# A nanobody against the helical face of YuzD

The surface this nanobody covers is a helical face of YuzD, a putative disulfide oxidoreductase from Thermoactinomycetaceae. It mixes charged side chains with a tryptophan and small alanines, and is bordered by proline-containing loops. All structures and binding effects here are computed rather than measured, so they may be mistaken.

Target sequence: MKTQPIEILVFGADTPCPSCVNGPSSRETADWLEAALGRKYGSQITVRYIDIEHPEGEEETAFASRVLDGEYFYPVVVIGSEVVAEGDPKLKVIQTKLEALGAVPTELR

Starting nanobody: DVQLQESGGGLVQAGGSLRLSCAASGSIFSLYYMGWWRQAPGKEREFVARILNSGSTRLADSVKGRFTISIDSAENTLALQMNRLKPEDTAVYYCFARSEDSYWGQGTQVTVSS

The predicted pose of the binder on its target:
């Protein structure tokens, strides 16, 4: 039977915050996460970037508003409706969450 | 951990070409995300191009069709081929890479005379 991939949402904005100098944008951070996590877990995961200034859907709009209001420091990583990381996401934290949800590194075969 | 060293900058007339290289001290295969930023005098550092370990690329609109980003696995380098250069491309160009952590190079000056 097919299994649904674990969806990783990255909420962010193209405008860098004044204190976030010299780093990749939230969109580039999402692309980095897709490359790194895709290498390790393959099709078991998907990464979606959500522009907090142009969200789609009711749940994405509600959470994007909270990020715009400053409740979190973007980029914000969300898995299964849980905030897993914000600001400067760490791969190990995200990997731990994914494996707790059943993801298995593809290189183990 | 990773040291990035740019080379290939210099002075070139408008319409000319330059090729920038960025050597990495560790294996480039451990770097999931690599790219180039640039900073002109009095301006903020801006995105130019990036390449993922999959080979997927993205370029800023201002350089599309003129610049190409690539990885040379055998030489362990990231490259930026810059064609049809304009005075507006004058800047310090920085190499960037991200594995678990982020790394920046020291920058290389590109000057395009009119």
């Amino acid at each position: 039977m097919k299994t649904q991939p674990i969806e990783i949402l990255v909420f962010g904005a193209d405008t860098p915050c004044p204190s976030c100098v010299n780093g990749p944008s939230s969109r580039e951070t999402a692309d980095w996460l897709e490359a790194a996590l895709g290498r390790k877990y393959g099709s078991q995961i998907t990464v979606r970037y959500i522009d907090i200034e142009h969200p789609e859907g009711e749940e994405e709009t509600a959470f994007a508003s909270r990020v715009l209001d400053g409740e979190y420091f973007y980029p914000v990583v969300v898995i299964g409706s849980e905030v897993v990381a914000e600001g400067d996401p760490k791969l190990k934290v995200i990997q731990t969450k994914l494996e707790a949800l059943g993801a298995v590194p593809t290189e183990l075969r | 951990d990773v040291q990035l060293q740019e080379s290939g900058g210099g002075l070139v007339q408008a319409g000319g070409s330059l090729r920038l290289s960025c050597a990495a001290s560790g294996s480039i295969f451990s770097l999931y995300y690599m790219g180039w930023w640039r900073q002109a005098p009095g301006k903020e550092r801006e995105f130019v191009a990036r390449i993922l370990n999959s080979g997927s690329t993205r370029l800023a609109d201002s350089v599309k069709g003129r610049f190409t980003i690539s990885i040379d696995s055998a030489e362990n380098t990231l490259a930026l081929q810059m064609n049809r250069l304009k005075p507006e491309d004058t800047a310090v160009y920085y190499c960037f890479a991200r594995s678990e952590d982020s790394y920046w190079g020291q920058g290389t000056q590109v000057t395009v005379s009119s």

Numbering runs sequentially along each chain and follows no antibody scheme. Every edit is to the binder and is made on the running best, which at first is the starting nanobody.

## CDR3 and the neighboring loops

The first design makes the edit S102G, at a CDR3 serine with no lasting target contact. Predicted binding is essentially unchanged, and the edit is set aside. Glycine is also out of contact, while elsewhere the binder's Y32 and Y33 gain contacts and its R50 loses a salt bridge to target E28.

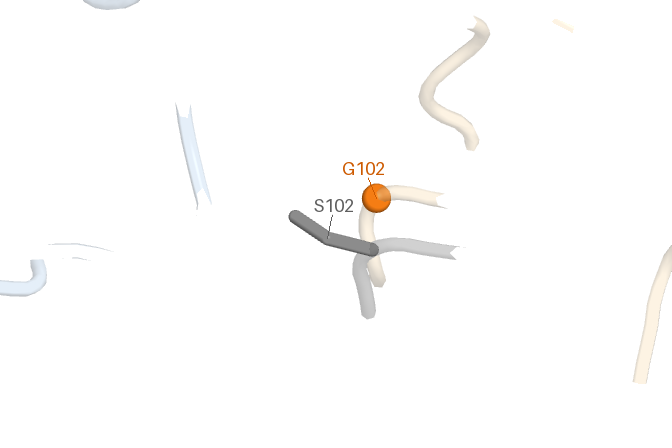
S102G, with no target residue close enough to draw; close-ups show the old side chain in gray, the new in orange and target residues in blue. Throughout, dashed lines are the polar contacts of just the one model drawn; the text follows the consensus of the predictions, so the two can differ.

R98Y replaces a CDR3 arginine that lies against target W32 and forms a salt bridge with target D88. This is predicted to diminish binding sharply, and no reliable complex emerges. Tyrosine could lie against a tryptophan, but lacks the positive charge that probably suits D88.

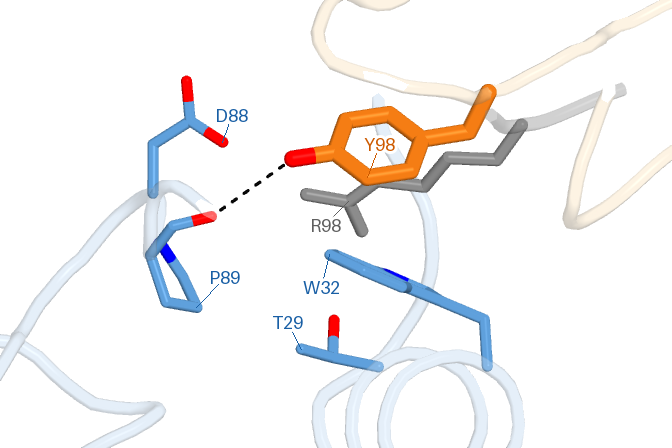
R98Y with target T29, W32, D88 and P89.

The next design combines F29Y and Y32I in CDR1 with N53K and R58F in CDR2. Beforehand, the binder's F29 backbone hydrogen-bonds to target R39, its Y32 rests on A36 and R39, its N53 grazes A35 and R39, and its R58 pairs with E28. The result is a much poorer predicted binder, with no dependable placement. Removing R58's charge may contribute, but the edits cannot be separated.

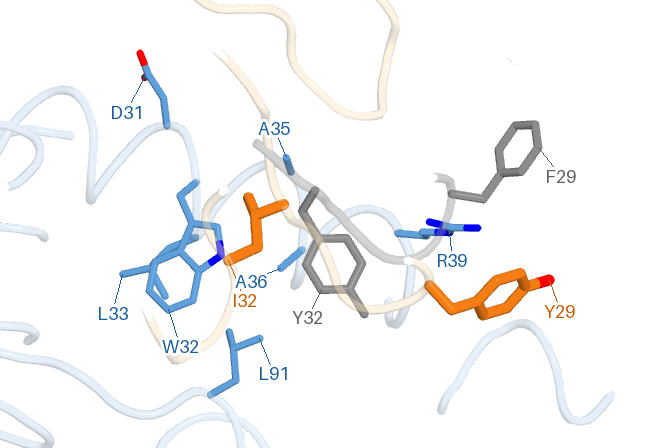
Y32I and F29Y, laid onto the earlier design's pose, with target W32, A35, A36 and R39.

E100F changes a CDR3 glutamate that only brushes target W32, L91 and K92. Predicted binding falls steeply, leaving the pose uncertain. Such light contacts do not explain the loss, though a bulky ring might disturb the loop.

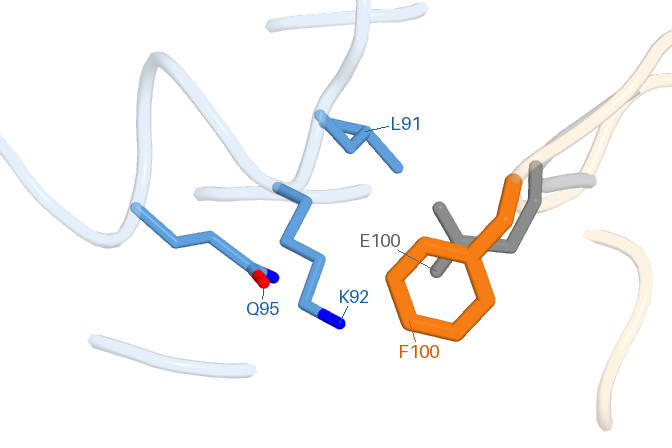
E100F with target L91, K92 and Q95.

## The CDR1 tyrosines

Y32F removes the hydroxyl from the binder tyrosine resting on target A36 and R39. It makes about as good a predicted binder, and the start remains the running best. Phenylalanine keeps those contacts, suggesting that the hydroxyl adds little, and binder R58 picks up target R27 and D31.

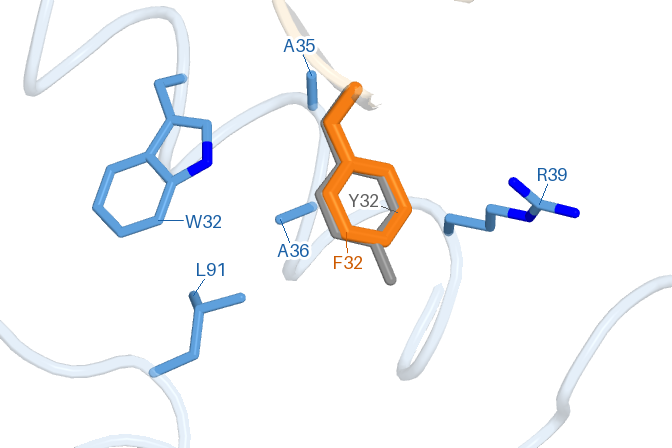
Y32F with target W32, A35, A36 and R39.

Y33F makes the same change next door, where tyrosine hydrogen-bonds to target E28 and lies against E28 and W32. This edit is predicted to diminish binding, and the complex cannot be modelled with confidence. A ring without its hydroxyl may sit poorly beside the glutamate.

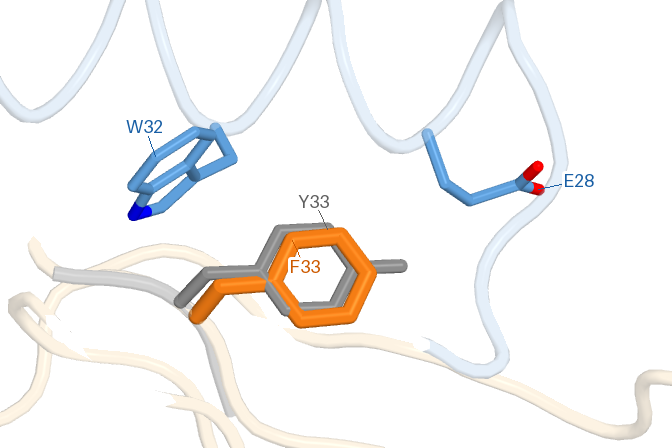
Y33F with target E28 and W32.

## CDR1 and CDR2 along the helix

S54T adds a methyl group to a CDR2 serine that stays clear of the target. It is predicted to boost binding and joins the running best. Threonine also stays clear, and although framework E44 now touches target V21, the contacts offer no clear explanation.

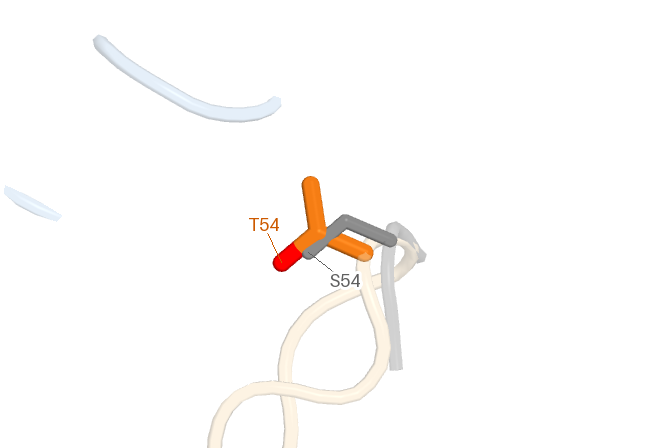
S54T, with no target residue close enough to draw.

In CDR1, S30D replaces a serine that just reaches target R39. This design is a better predicted binder and becomes the running best. The contact remains marginal, but a negative charge near the arginine may help without forming a salt bridge.

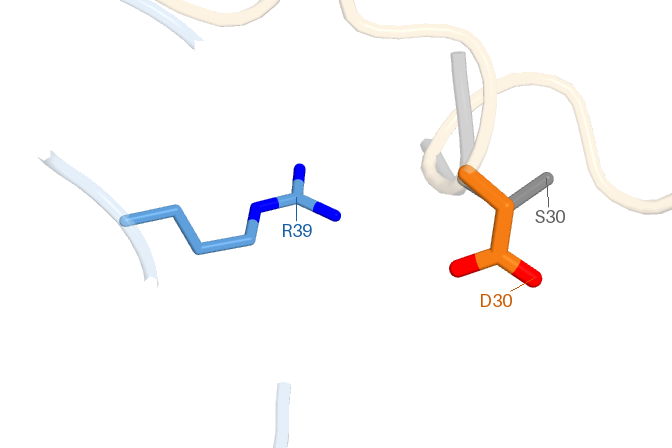
S30D with target R39.

Y33F returns on this background, where the tyrosine still hydrogen-bonds to target E28 and touches W32. It is predicted to diminish binding greatly. Phenylalanine contacts target E28, D31 and W32, but the hydrogen bond is gone, as is binder R50's salt bridge to E28. That glutamate may be left short of polar partners.

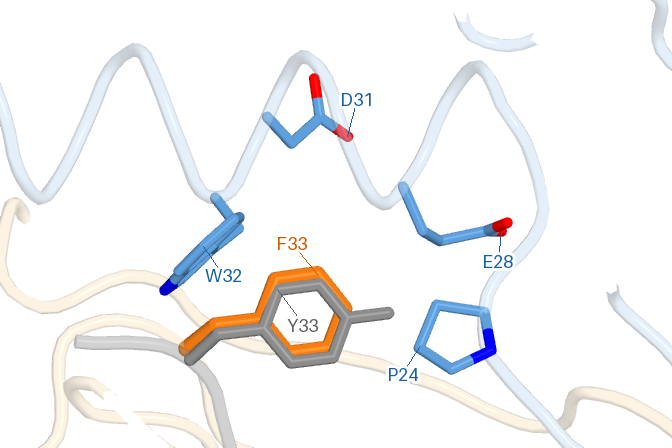
Y33F with target P24, E28, D31 and W32.

D30R, L31W, Y32D and S102G come together next. The binder's D30 skims target R39, its Y32 rests on A36 and R39, and its L31 and S102 make no regular contact. The combination is predicted to boost binding, so the whole set is carried forward.

The binder's new D32 sits against target A35 and A36 and forms a salt bridge with R39, while its R30, W31 and G102 stay off the target. Binder N53 gains a hydrogen bond to the target's A35 backbone, Y33 reaches D31 and W37 reaches E28, although R50 lets go of E28. A short acid beside R39 is a plausible source of the gain, but no design isolates it.

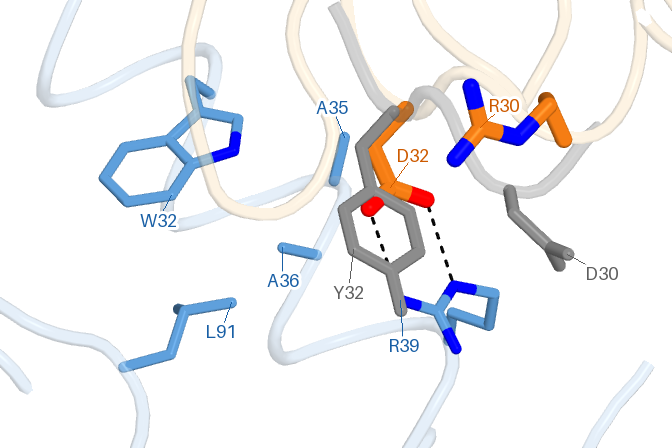
Y32D and D30R with target W32, A35, A36 and R39.

L52K puts lysine in place of a CDR2 leucine that lies against target D31 and A35. The design is a poorer predicted binder and is dropped. Lysine keeps those contacts and adds a salt bridge to target E34, which perhaps fails to repay the cost of drawing a charge out of water.

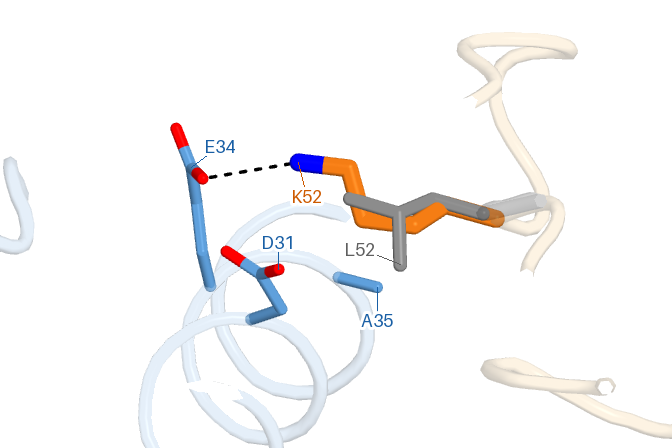
L52K with target D31, E34 and A35.

## CDR3 and the acidic patches

R30D, W31I, R98K and G102A are made together. Of the old binder residues, only R98 holds the target, through W32 and D88. This set is predicted to diminish binding.

The binder's K98 touches target P24 and W32 but loses the D88 salt bridge. Its D30 pairs with target R39, I31 stays clear, and A102 grazes N22 and G23. Binder E100 gains target K90 and L91, while framework W37 leaves P24. Losing the D88 pairing may outweigh the gains, though no single edit can be blamed.

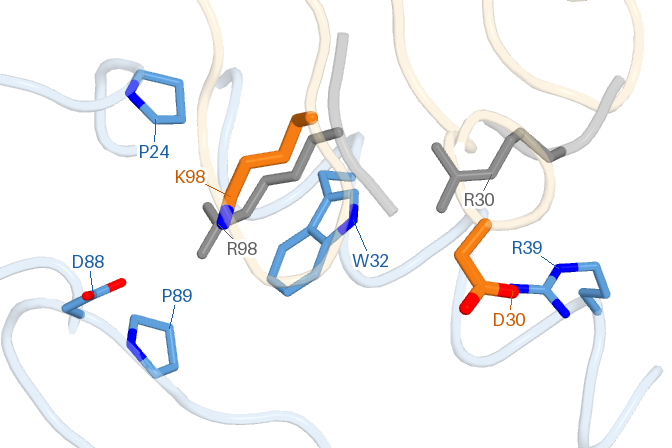
R98K and R30D with target P24, W32, R39 and D88.

G102S restores serine where the binder's glycine touches no target residue. Predicted binding holds about level, so glycine stays. Serine makes no contact either; binder R50 regains target E28, while Y33 loses D31 and W37 loses E28. Position 102 therefore seems unlikely to explain the earlier combined gain.

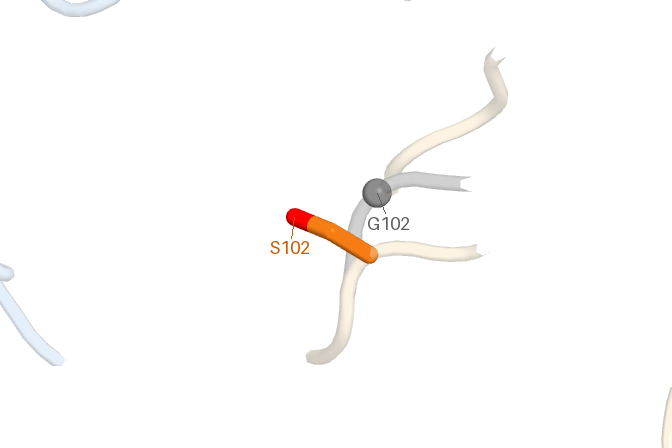
G102S, with no target residue close enough to draw.

R98E reverses the charge of the binder arginine that engages target W32 and D88. A far poorer predicted binder results, without a trustworthy pose. Glutamate would be expected to repel D88, consistent with a need for positive charge here.

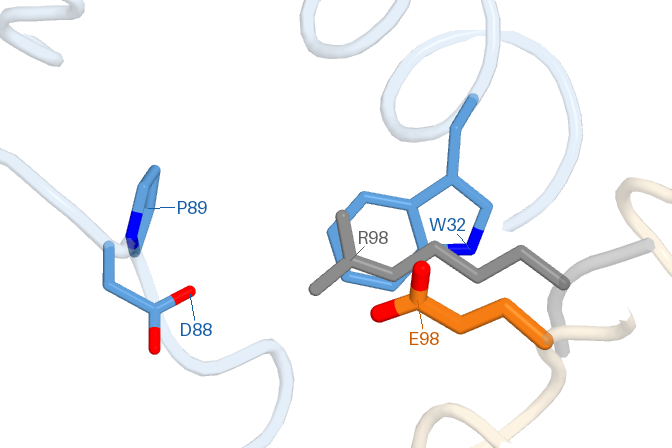
R98E with target W32, D88 and P89.

Another design joins F29Y, Y33R, R58K and S99G. The binder's F29 is by now off the target, while its Y33 engages E28, D31 and W32. Its R58 touches R27 and bridges to E28 and D31, and its S99 backbone hydrogen-bonds to W32. Together the edits are predicted to diminish binding severely, and no convincing complex forms. Several central positions change at once, so the cause is unresolved.

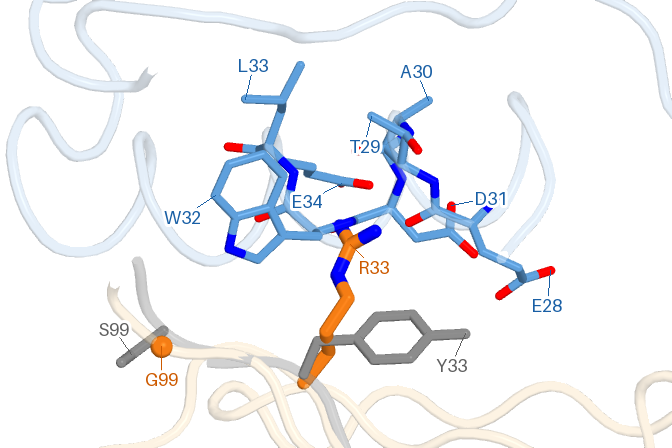
Y33R and S99G, laid onto the earlier design's pose, with target E28, D31 and W32.

R58Y alone replaces the CDR2 arginine that lies along target R27 and pairs with E28 and D31. It yields a much poorer predicted binder whose placement is uncertain. Neutral tyrosine cannot form those salt bridges, which likely anchor the loop.

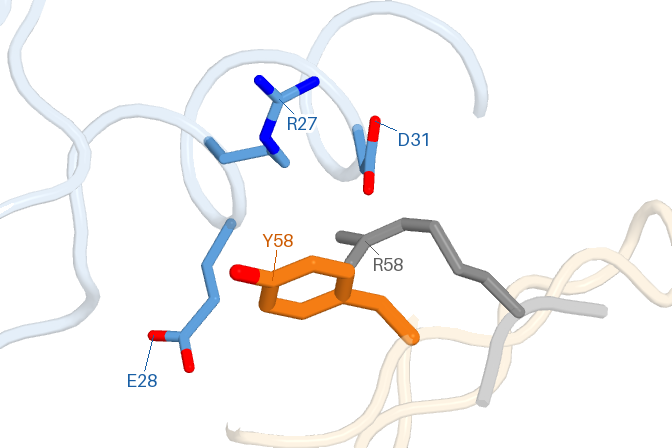
R58Y with target R27, E28 and D31.

Y33M swaps the binder tyrosine that hydrogen-bonds to target E28 and touches D31 and W32. Predicted binding is about the same, and the running best stands. Methionine lies against E28 and W32, while binder R50 settles against D31. The hydrogen bond thus appears dispensable: a flexible side chain may adapt where phenylalanine's rigid ring cannot.

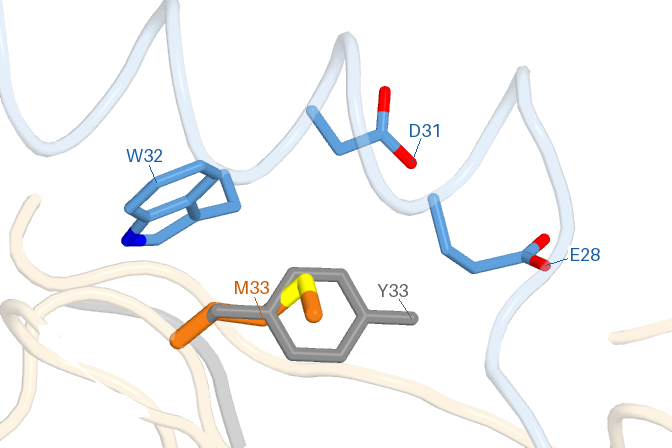
Y33M with target E28, D31 and W32.

## The whole interface

The best design overall carries S30R, L31W, Y32D, S54T and S102G. It is a far better predicted binder than the start, with a confidently modelled interface.

Final nanobody: DVQLQESGGGLVQAGGSLRLSCAASGSIFRWDYMGWWRQAPGKEREFVARILNTGSTRLADSVKGRFTISIDSAENTLALQMNRLKPEDTAVYYCFARSEDGYWGQGTQVTVSS

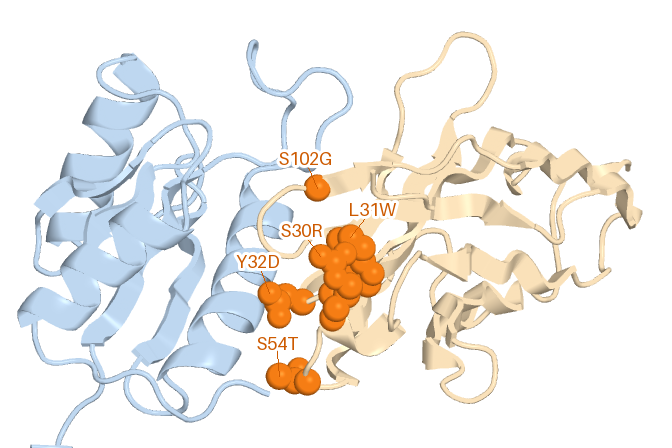
The final complex, with the target in pale blue, the binder in pale orange and side chains that differ from the start as orange spheres.

The predictions favor positive charge facing the target's acids: binder R98 against D88 and W32, R58 against E28 and D31, and R50 against D31. Binder position 33 suits tyrosine or methionine beside target E28 and W32. Near target R39 they favor an acid, at binder position 32 in the best design, although that edit was never tested alone.

Binder leucine 52 is preferred to lysine over target D31 and A35. Other modelled support comes from the binder's N53 and S99 hydrogen bonds, and from its aromatic W37, F47, F96 and W104 around target P24 and E28, none of which was edited singly.

The predictions argue against replacing the arginines at binder positions 58 and 98, against phenylalanine at 33 or 100, and against assuming that an added salt bridge will help.